Designing a nanobody against the D-alanyl-D-alanine carboxypeptidase VanY

Target, VanY: MDRAPEGKWIEKNAWKYGFILRYPSDKTDVTGIQYEPWHIRYVGLPHSTIMQKMNLALEEYLNYLKEEESISASIEGKKYTMSYYRFFQNKTMDVEIPLNEFREISVNNMDGVIMTTSS

Starting nanobody, numbered sequentially along the chain: QVQLVESGGGPVEAGGSLRLSCAASGRIRRTAEMAWFRQAPGKEREFLSVLYSAGRPASIADSVKGRFTMSRDPAKITVYLQMNGLKPEDTAVYYCAARRRLIFDGGDNQSQFDDWGQGTQVTVSS

Computed backbone of the complex, before any changes:
Amino acid sequence: MDRAPEGKWIEKNAWKYGFILRYPSDKTDVTGIQYEPWHIRYVGLPHSTIMQKMNLALEEYLNYLKEEESISASIEGKKYTMSYYRFFQNKTMDVEIPLNEFREISVNNMDGVIMTTSS
Amino acid sequence: QVQLVESGGGPVEAGGSLRLSCAASGRIRRTAEMAWFRQAPGKEREFLSVLYSAGRPASIADSVKGRFTMSRDPAKITVYLQMNGLKPEDTAVYYCAARRRLIFDGGDNQSQFDDWGQGTQVTVSS
């Protein structure tokens, strides 16, 4: 990977395509990892957009979702709802999903899953 | 089930200052995005300022930039509008508004806000 111009483009633009800089220089106290400008991670839209605009490392974003349990966002005229569901050992989870909405389920490295719906 | 109560309005002479307060109660989160609007007689409701969720700088309308400043009480769900250098054209009913949805694509029009206060009158005499 050419580092000079393409690297700068990736840092400024990757979030538009669902990627984040995994270990930002200003988040060492949160991630425990020093700045690694080559570490790009796919998290998907709208997550990458929200994290960029709120200046959140992945750990901060996941804790934010966990504390809020459900948030919604409007990005470029599209509405997103992100819901955090915690793992509960040996239990079935009932999840209400609105009809007529696209949904995506992602597993995080913590104690839960995130369901993202869009309309 | 969200209540917003504005206060601090009243008569003021041109060049003067006022500080409006908006206290929020009910089912509202500390992360709610809160805004000020105003409506002058015979005009449409005008956006003035919004405090976004953490990590985003406040937005303020060009018409009042440099004179009005929005702030938040960190201990309460209360926002303020400091208005300096008041002019007769600032005469209006000032409204506080709140929304739960995060808006990242220019969401400062009144349709983006779910809850509204009843307003406080500001009258600027010459």

All structures and binding outcomes here are predictions from computed models of the interface, not measurements.

Candidate 1. In the R101H/L102V/F104H/D105L variant, the predicted interaction with the target is weakened. In the starting design, our first reference, these CDR3 residues run along the target's Ser72 to Gly77, with binder Leu102 and Phe104 hydrogen-bonding to a strand, backbone to backbone. The variant cannot be placed reliably, and no single substitution can be blamed.

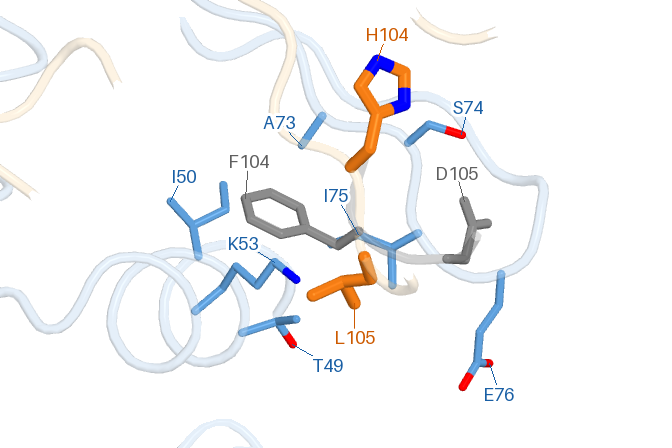
F104H and D105L near the target's Ile50, Ile75 and Glu76, with old side chains gray, new ones orange and target residues blue. Here and below, any dashes link polar atoms that lie close in one sampled model; only those that persist from model to model count as bonds in the text.

Candidate 2. With R101T, the nanobody is predicted to bind more tightly. Both side chains rest against the target's Ser72 and Ala73, but arginine also brings a positive charge close to the target's Lys79. Neutral threonine probably helps by removing that repulsion. This becomes the reference.

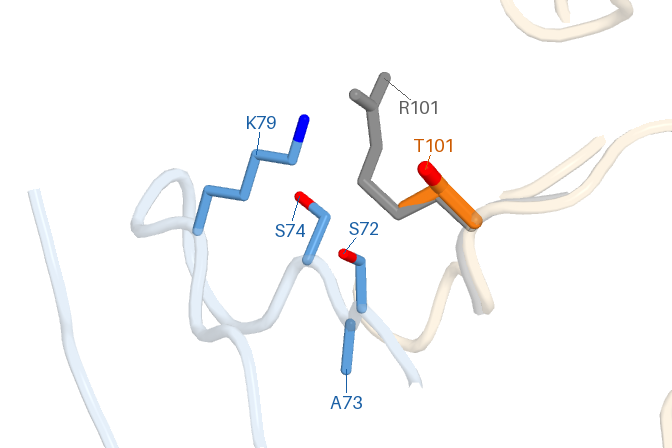
R101T beside the target's Ser72, Ala73 and Lys79.

Candidate 3. Modelling S53T suggests unchanged binding. The CDR2 serine only grazes the target's Met54 and Tyr64, whereas threonine, with its extra methyl group, settles against Met54. That contact apparently adds little, and serine stays.

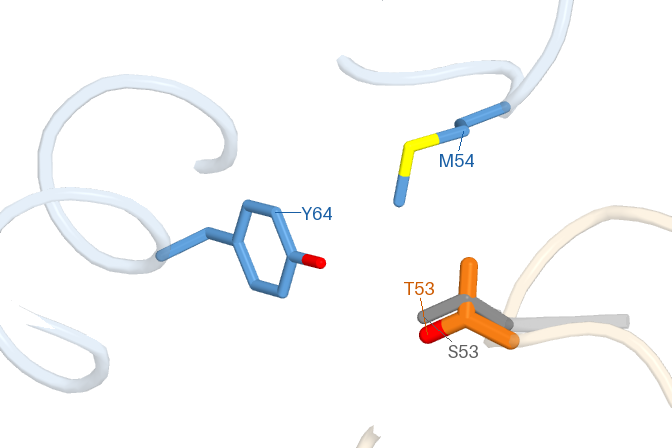
S53T with the target's Met54 and Tyr64.

Candidate 4. In the L102H variant, the computed interaction is essentially preserved. Histidine keeps leucine's backbone hydrogen bonds to the target's Ser72 and Ser74 and its contact with Ala73, and adds a hydrogen bond to Tyr64. The new bond may only repay the cost of taking a polar group out of water. Leucine stays.

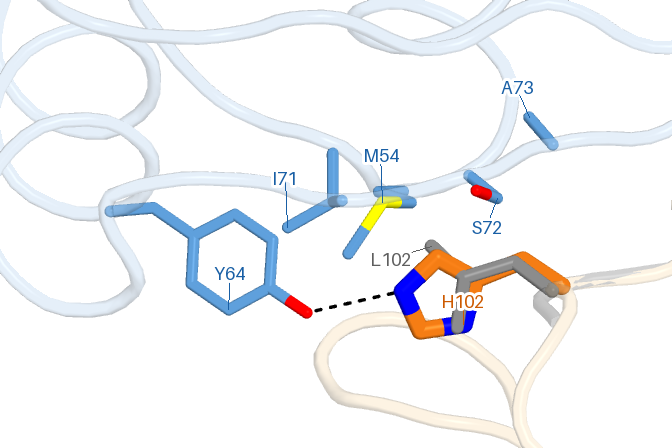
L102H near the target's Tyr64, Ser72 and Ala73.

Candidate 5. With L102E, the nanobody is expected to bind far more loosely, and no dependable pose emerges. Leucine sits against the target's Ala73, near Met54 and Ile71. Since histidine is tolerated, the likely problem is placing a negative charge in these largely nonpolar surroundings. We keep the reference.

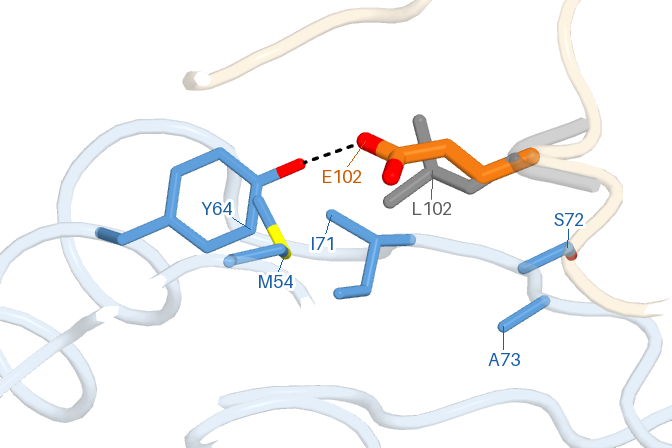
L102E near the target's Met54, Ile71 and Ala73.

Candidate 6. Modelling R29G/R30H/S53A/F104Q suggests poorer binding, with an uncertain pose. The substitutions remove binder Arg29, which forms a salt bridge with the target's Glu68, and Phe104, which lies against Ile50, Lys53, Met54, Ala73 and Ile75. Either loss could matter, but neither is isolated here. The set is dropped.

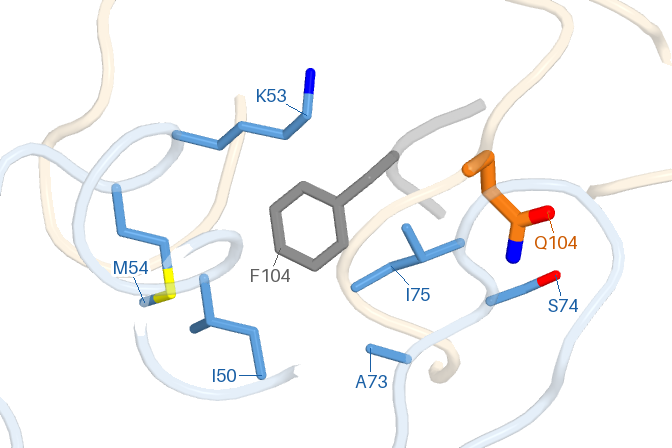
F104Q among the target's Ile50, Lys53, Met54 and Ile75.

Candidate 7. In the F104T variant, the predicted interaction is weakened, and the model cannot settle on a placement. Phenylalanine spans a mostly hydrophobic patch between the target's helix, at Ile50, and its strand, at Ala73 and Ile75. Threonine is probably too short and polar to fill it, so phenylalanine is retained.

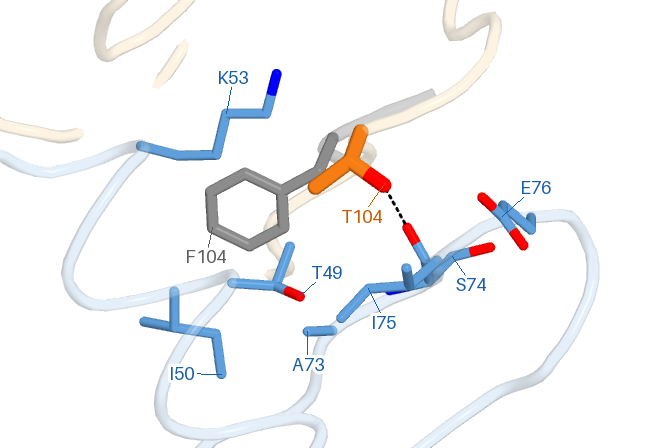
F104T with the target's Ile50, Ala73 and Ile75.

Candidate 8. With A54Y, the nanobody is predicted to bind more tightly. The CDR2 alanine hardly reaches the target's Met54, while tyrosine rests against it. An aromatic ring suits methionine's flexible, nonpolar side chain, which plausibly outweighs the loss of binder Asp105's hydrogen bond to the target's Gly77 backbone. This is the new reference.

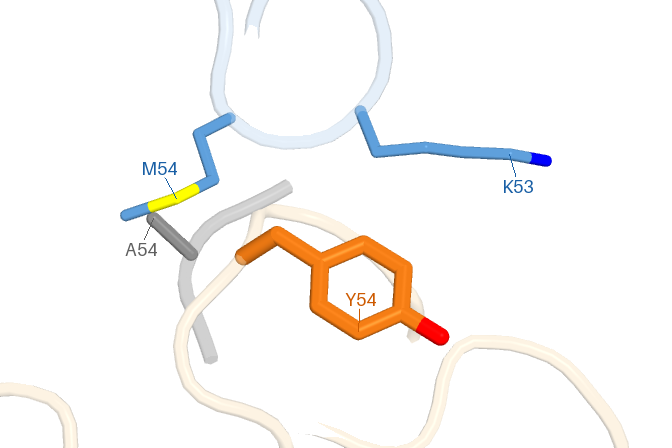
A54Y near the target's Lys53 and Met54, with the old binder laid onto the new pose.

Candidate 9. Modelling Y52F suggests unchanged binding. Neither ring makes steady contact with the target from this CDR2 position, so the hydroxyl seems to matter little in this pose. Binder Arg56 gains a contact with the target's Met54, without evident benefit. Tyrosine stays.

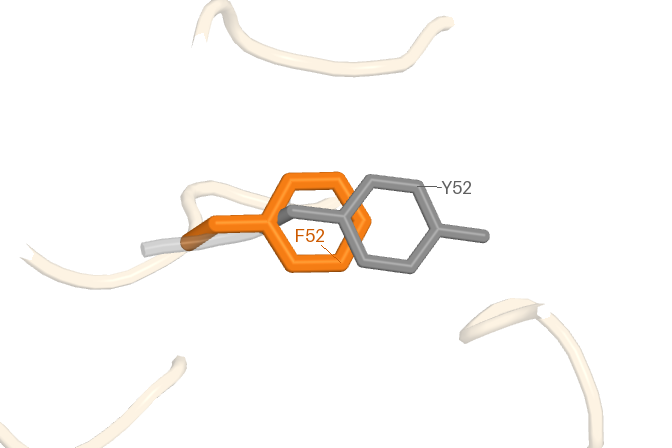
Y52F, with no target residue close enough to draw.

Candidate 10. In the R30G/G55N/P57L/F104L variant, the computed interaction is strengthened. Binder Leu104 keeps the backbone bond to the target's Ser74 and most of phenylalanine's patch, trading Met54 for Thr49. Binder Gly30, unlike the arginine it replaces, bonds through its backbone to the target's Glu68, while positions 55 and 57 still make no steady contact.

The neighbours shift too. Binder Arg29 leaves the target's Glu68 for a salt bridge with Glu69 and a hydrogen bond to the Glu67 backbone. Binder Tyr52 reaches the target's Lys53, and Asp105 stops packing against Glu76. Credit cannot be divided among the substitutions, and all four enter the reference.

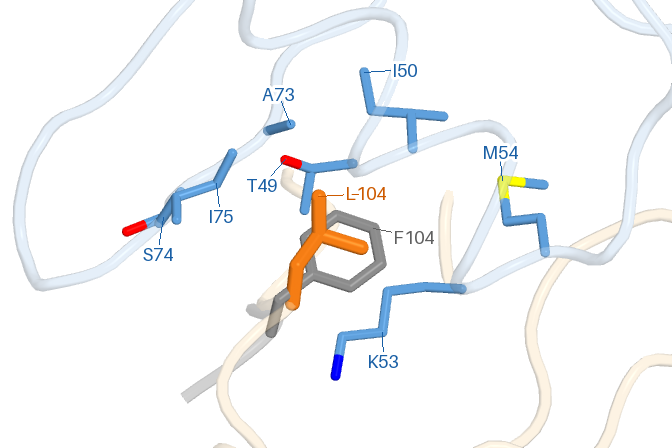
F104L among the target's Thr49, Ile50, Lys53, Ala73 and Ile75.

Candidate 11. With D105G, the nanobody is expected to bind far more loosely. Aspartate hydrogen-bonds to the backbone of the target's Glu76, whereas glycine makes no lasting contact. Binder Tyr52 also loses the target's Lys53, and Leu104 loses Ala73. We infer that aspartate anchors CDR3 and that flexible glycine lets the wider interface slip. Aspartate stays.

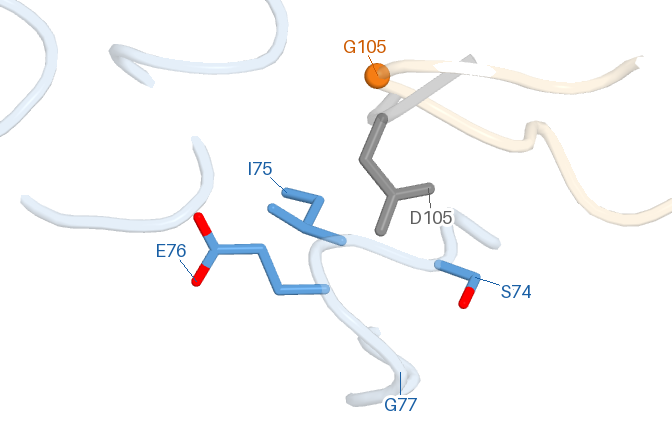
D105G beside the target's Ile75, Glu76 and Gly77.

Candidate 12. Modelling G30I/S53W/R56M/T101W suggests much poorer binding, with no trustworthy pose. In the reference, binder Gly30 meets the target's Glu68, Ser53 meets Tyr64, Arg56 meets Met54, and Thr101 lies along Ser72 to Ser74. Three small residues become bulky, so crowding is plausible, though we cannot say where. None is carried forward.

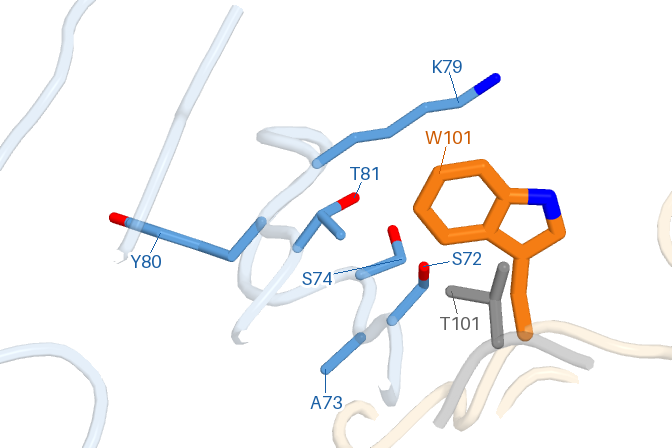
T101W near the target's Ser72, Ala73, Ser74 and Lys79.

Candidate 13. In the Y52F variant, made this time on the current reference, the predicted interaction is strengthened. Either ring now lies against the target's Lys53 and Met54, where shedding the hydroxyl may favor nonpolar packing. Binder Asn55 gains a hydrogen bond to the Met54 backbone, Leu57 reaches that same methionine, and Asp105 again rests against Glu76. Binder Gly30 and Arg56 lose their contacts.

This becomes the reference. Compare candidate 9: the same substitution can be neutral while a residue is off the target and useful once it is in contact.

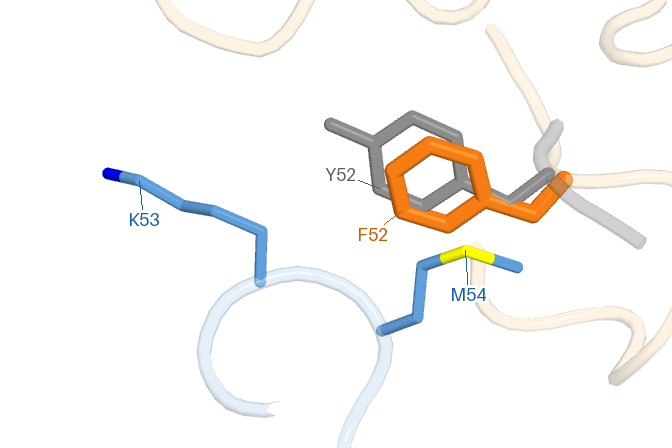
Y52F with the target's Lys53 and Met54.

Candidate 14. With L102I, the nanobody is predicted to bind more loosely. Isoleucine keeps the backbone bonds to the target's strand and the Ala73 contact, but loses the contact that leucine now makes with Met54. The two are isomers, so branching closer to the backbone probably gives a poorer fit. Leucine stays.

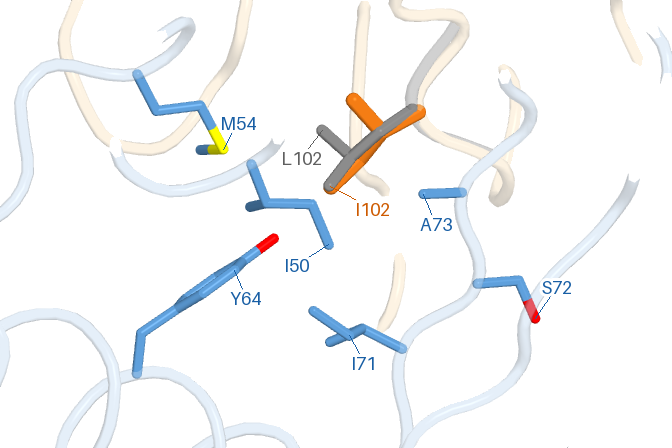
L102I near the target's Met54, Ser72 and Ala73.

Candidate 15. Modelling R56G suggests unchanged binding. Neither residue engages the target steadily. Elsewhere, binder Gly30 regains its bond to the target's Glu68 and Phe52 reaches Leu56 and Tyr64, while binder Tyr54 loses the target's Met54. These shifts may cancel, and the reference stands.

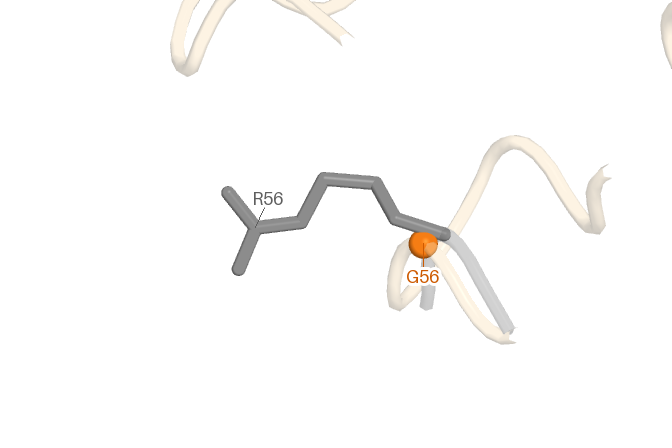
R56G, with no target residue within drawing range.

Candidate 16. In the T31L variant, the computed interaction is about the same. Neither threonine nor leucine makes steady contact from this CDR1 position, so the added hydrophobic surface presumably has nothing to cover. Threonine is retained.

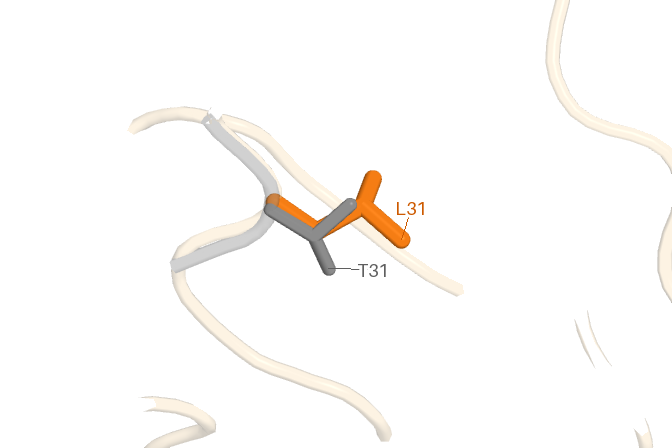
T31L, with no target residue near enough to show.

Candidate 17. With L102F, the nanobody is expected to bind more loosely. Phenylalanine keeps leucine's contacts and adds the target's Tyr64 and Ile71. Binder Gly30 and Asn55 also gain contacts, while Asp105 loses its packing against the target's Glu76. The contacts do not explain the decline, although the large ring might strain the fit. Leucine stays.

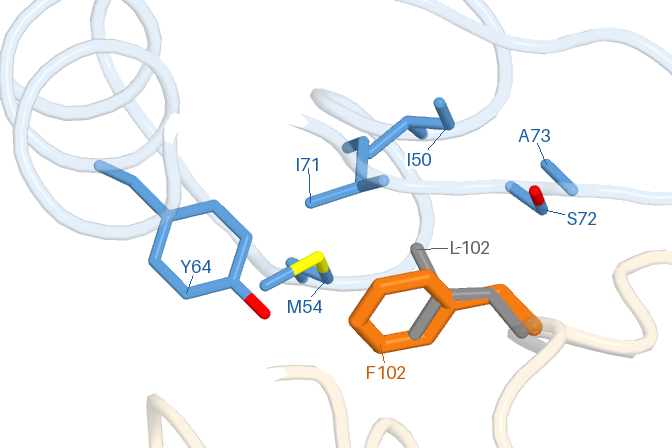
L102F among the target's Met54, Tyr64, Ile71 and Ala73.

The best design overall is candidate 13, which carries R30G/Y52F/A54Y/G55N/P57L/R101T/F104L. It is predicted to bind far better than the start, and its interface is modelled with confidence.

Final nanobody: QVQLVESGGGPVEAGGSLRLSCAASGRIRGTAEMAWFRQAPGKEREFLSVLFSYNRLASIADSVKGRFTMSRDPAKITVYLQMNGLKPEDTAVYYCAARRTLILDGGDNQSQFDDWGQGTQVTVSS

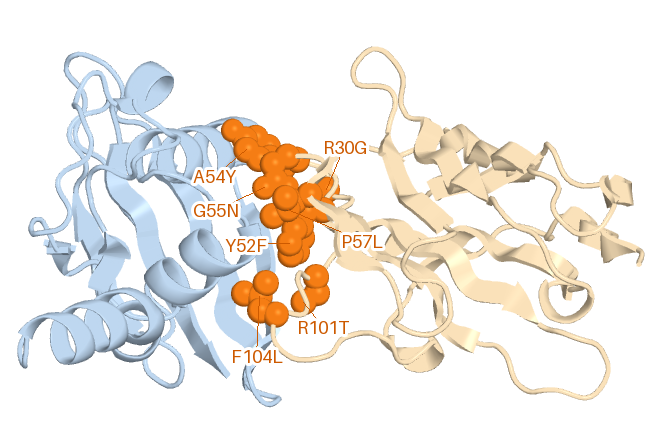
The whole final complex, with the target pale blue, the binder pale orange and side chains that differ from the start as orange spheres.

For this target, the predictions favor a CDR3 that pairs with the strand at Ser72 and Ser74 through the backbones of binder residues 102 and 104. Position 101 suits a small neutral residue such as threonine, given the target's nearby Lys79. Position 102 suits leucine, with histidine comparable in an earlier design. Position 104 calls for a sizeable hydrophobic residue, leucine or phenylalanine, between the target's Ile50 and Ile75, and position 105 for aspartate bonding to the Glu76 backbone.

In CDR2, the models favor aromatic residues, binder Phe52 and Tyr54, around the target's Met54. Binder Asn55 and Leu57 also meet that methionine, and Arg29 in CDR1 bonds to the target's Glu67 backbone, though their individual contributions are untested. Binder positions 31 and 56 appear tolerant.

The predictions argue against arginine at binder position 101, glutamate, isoleucine or phenylalanine at 102, threonine at 104 and glycine at 105, and against assuming that extra contacts make a better fit.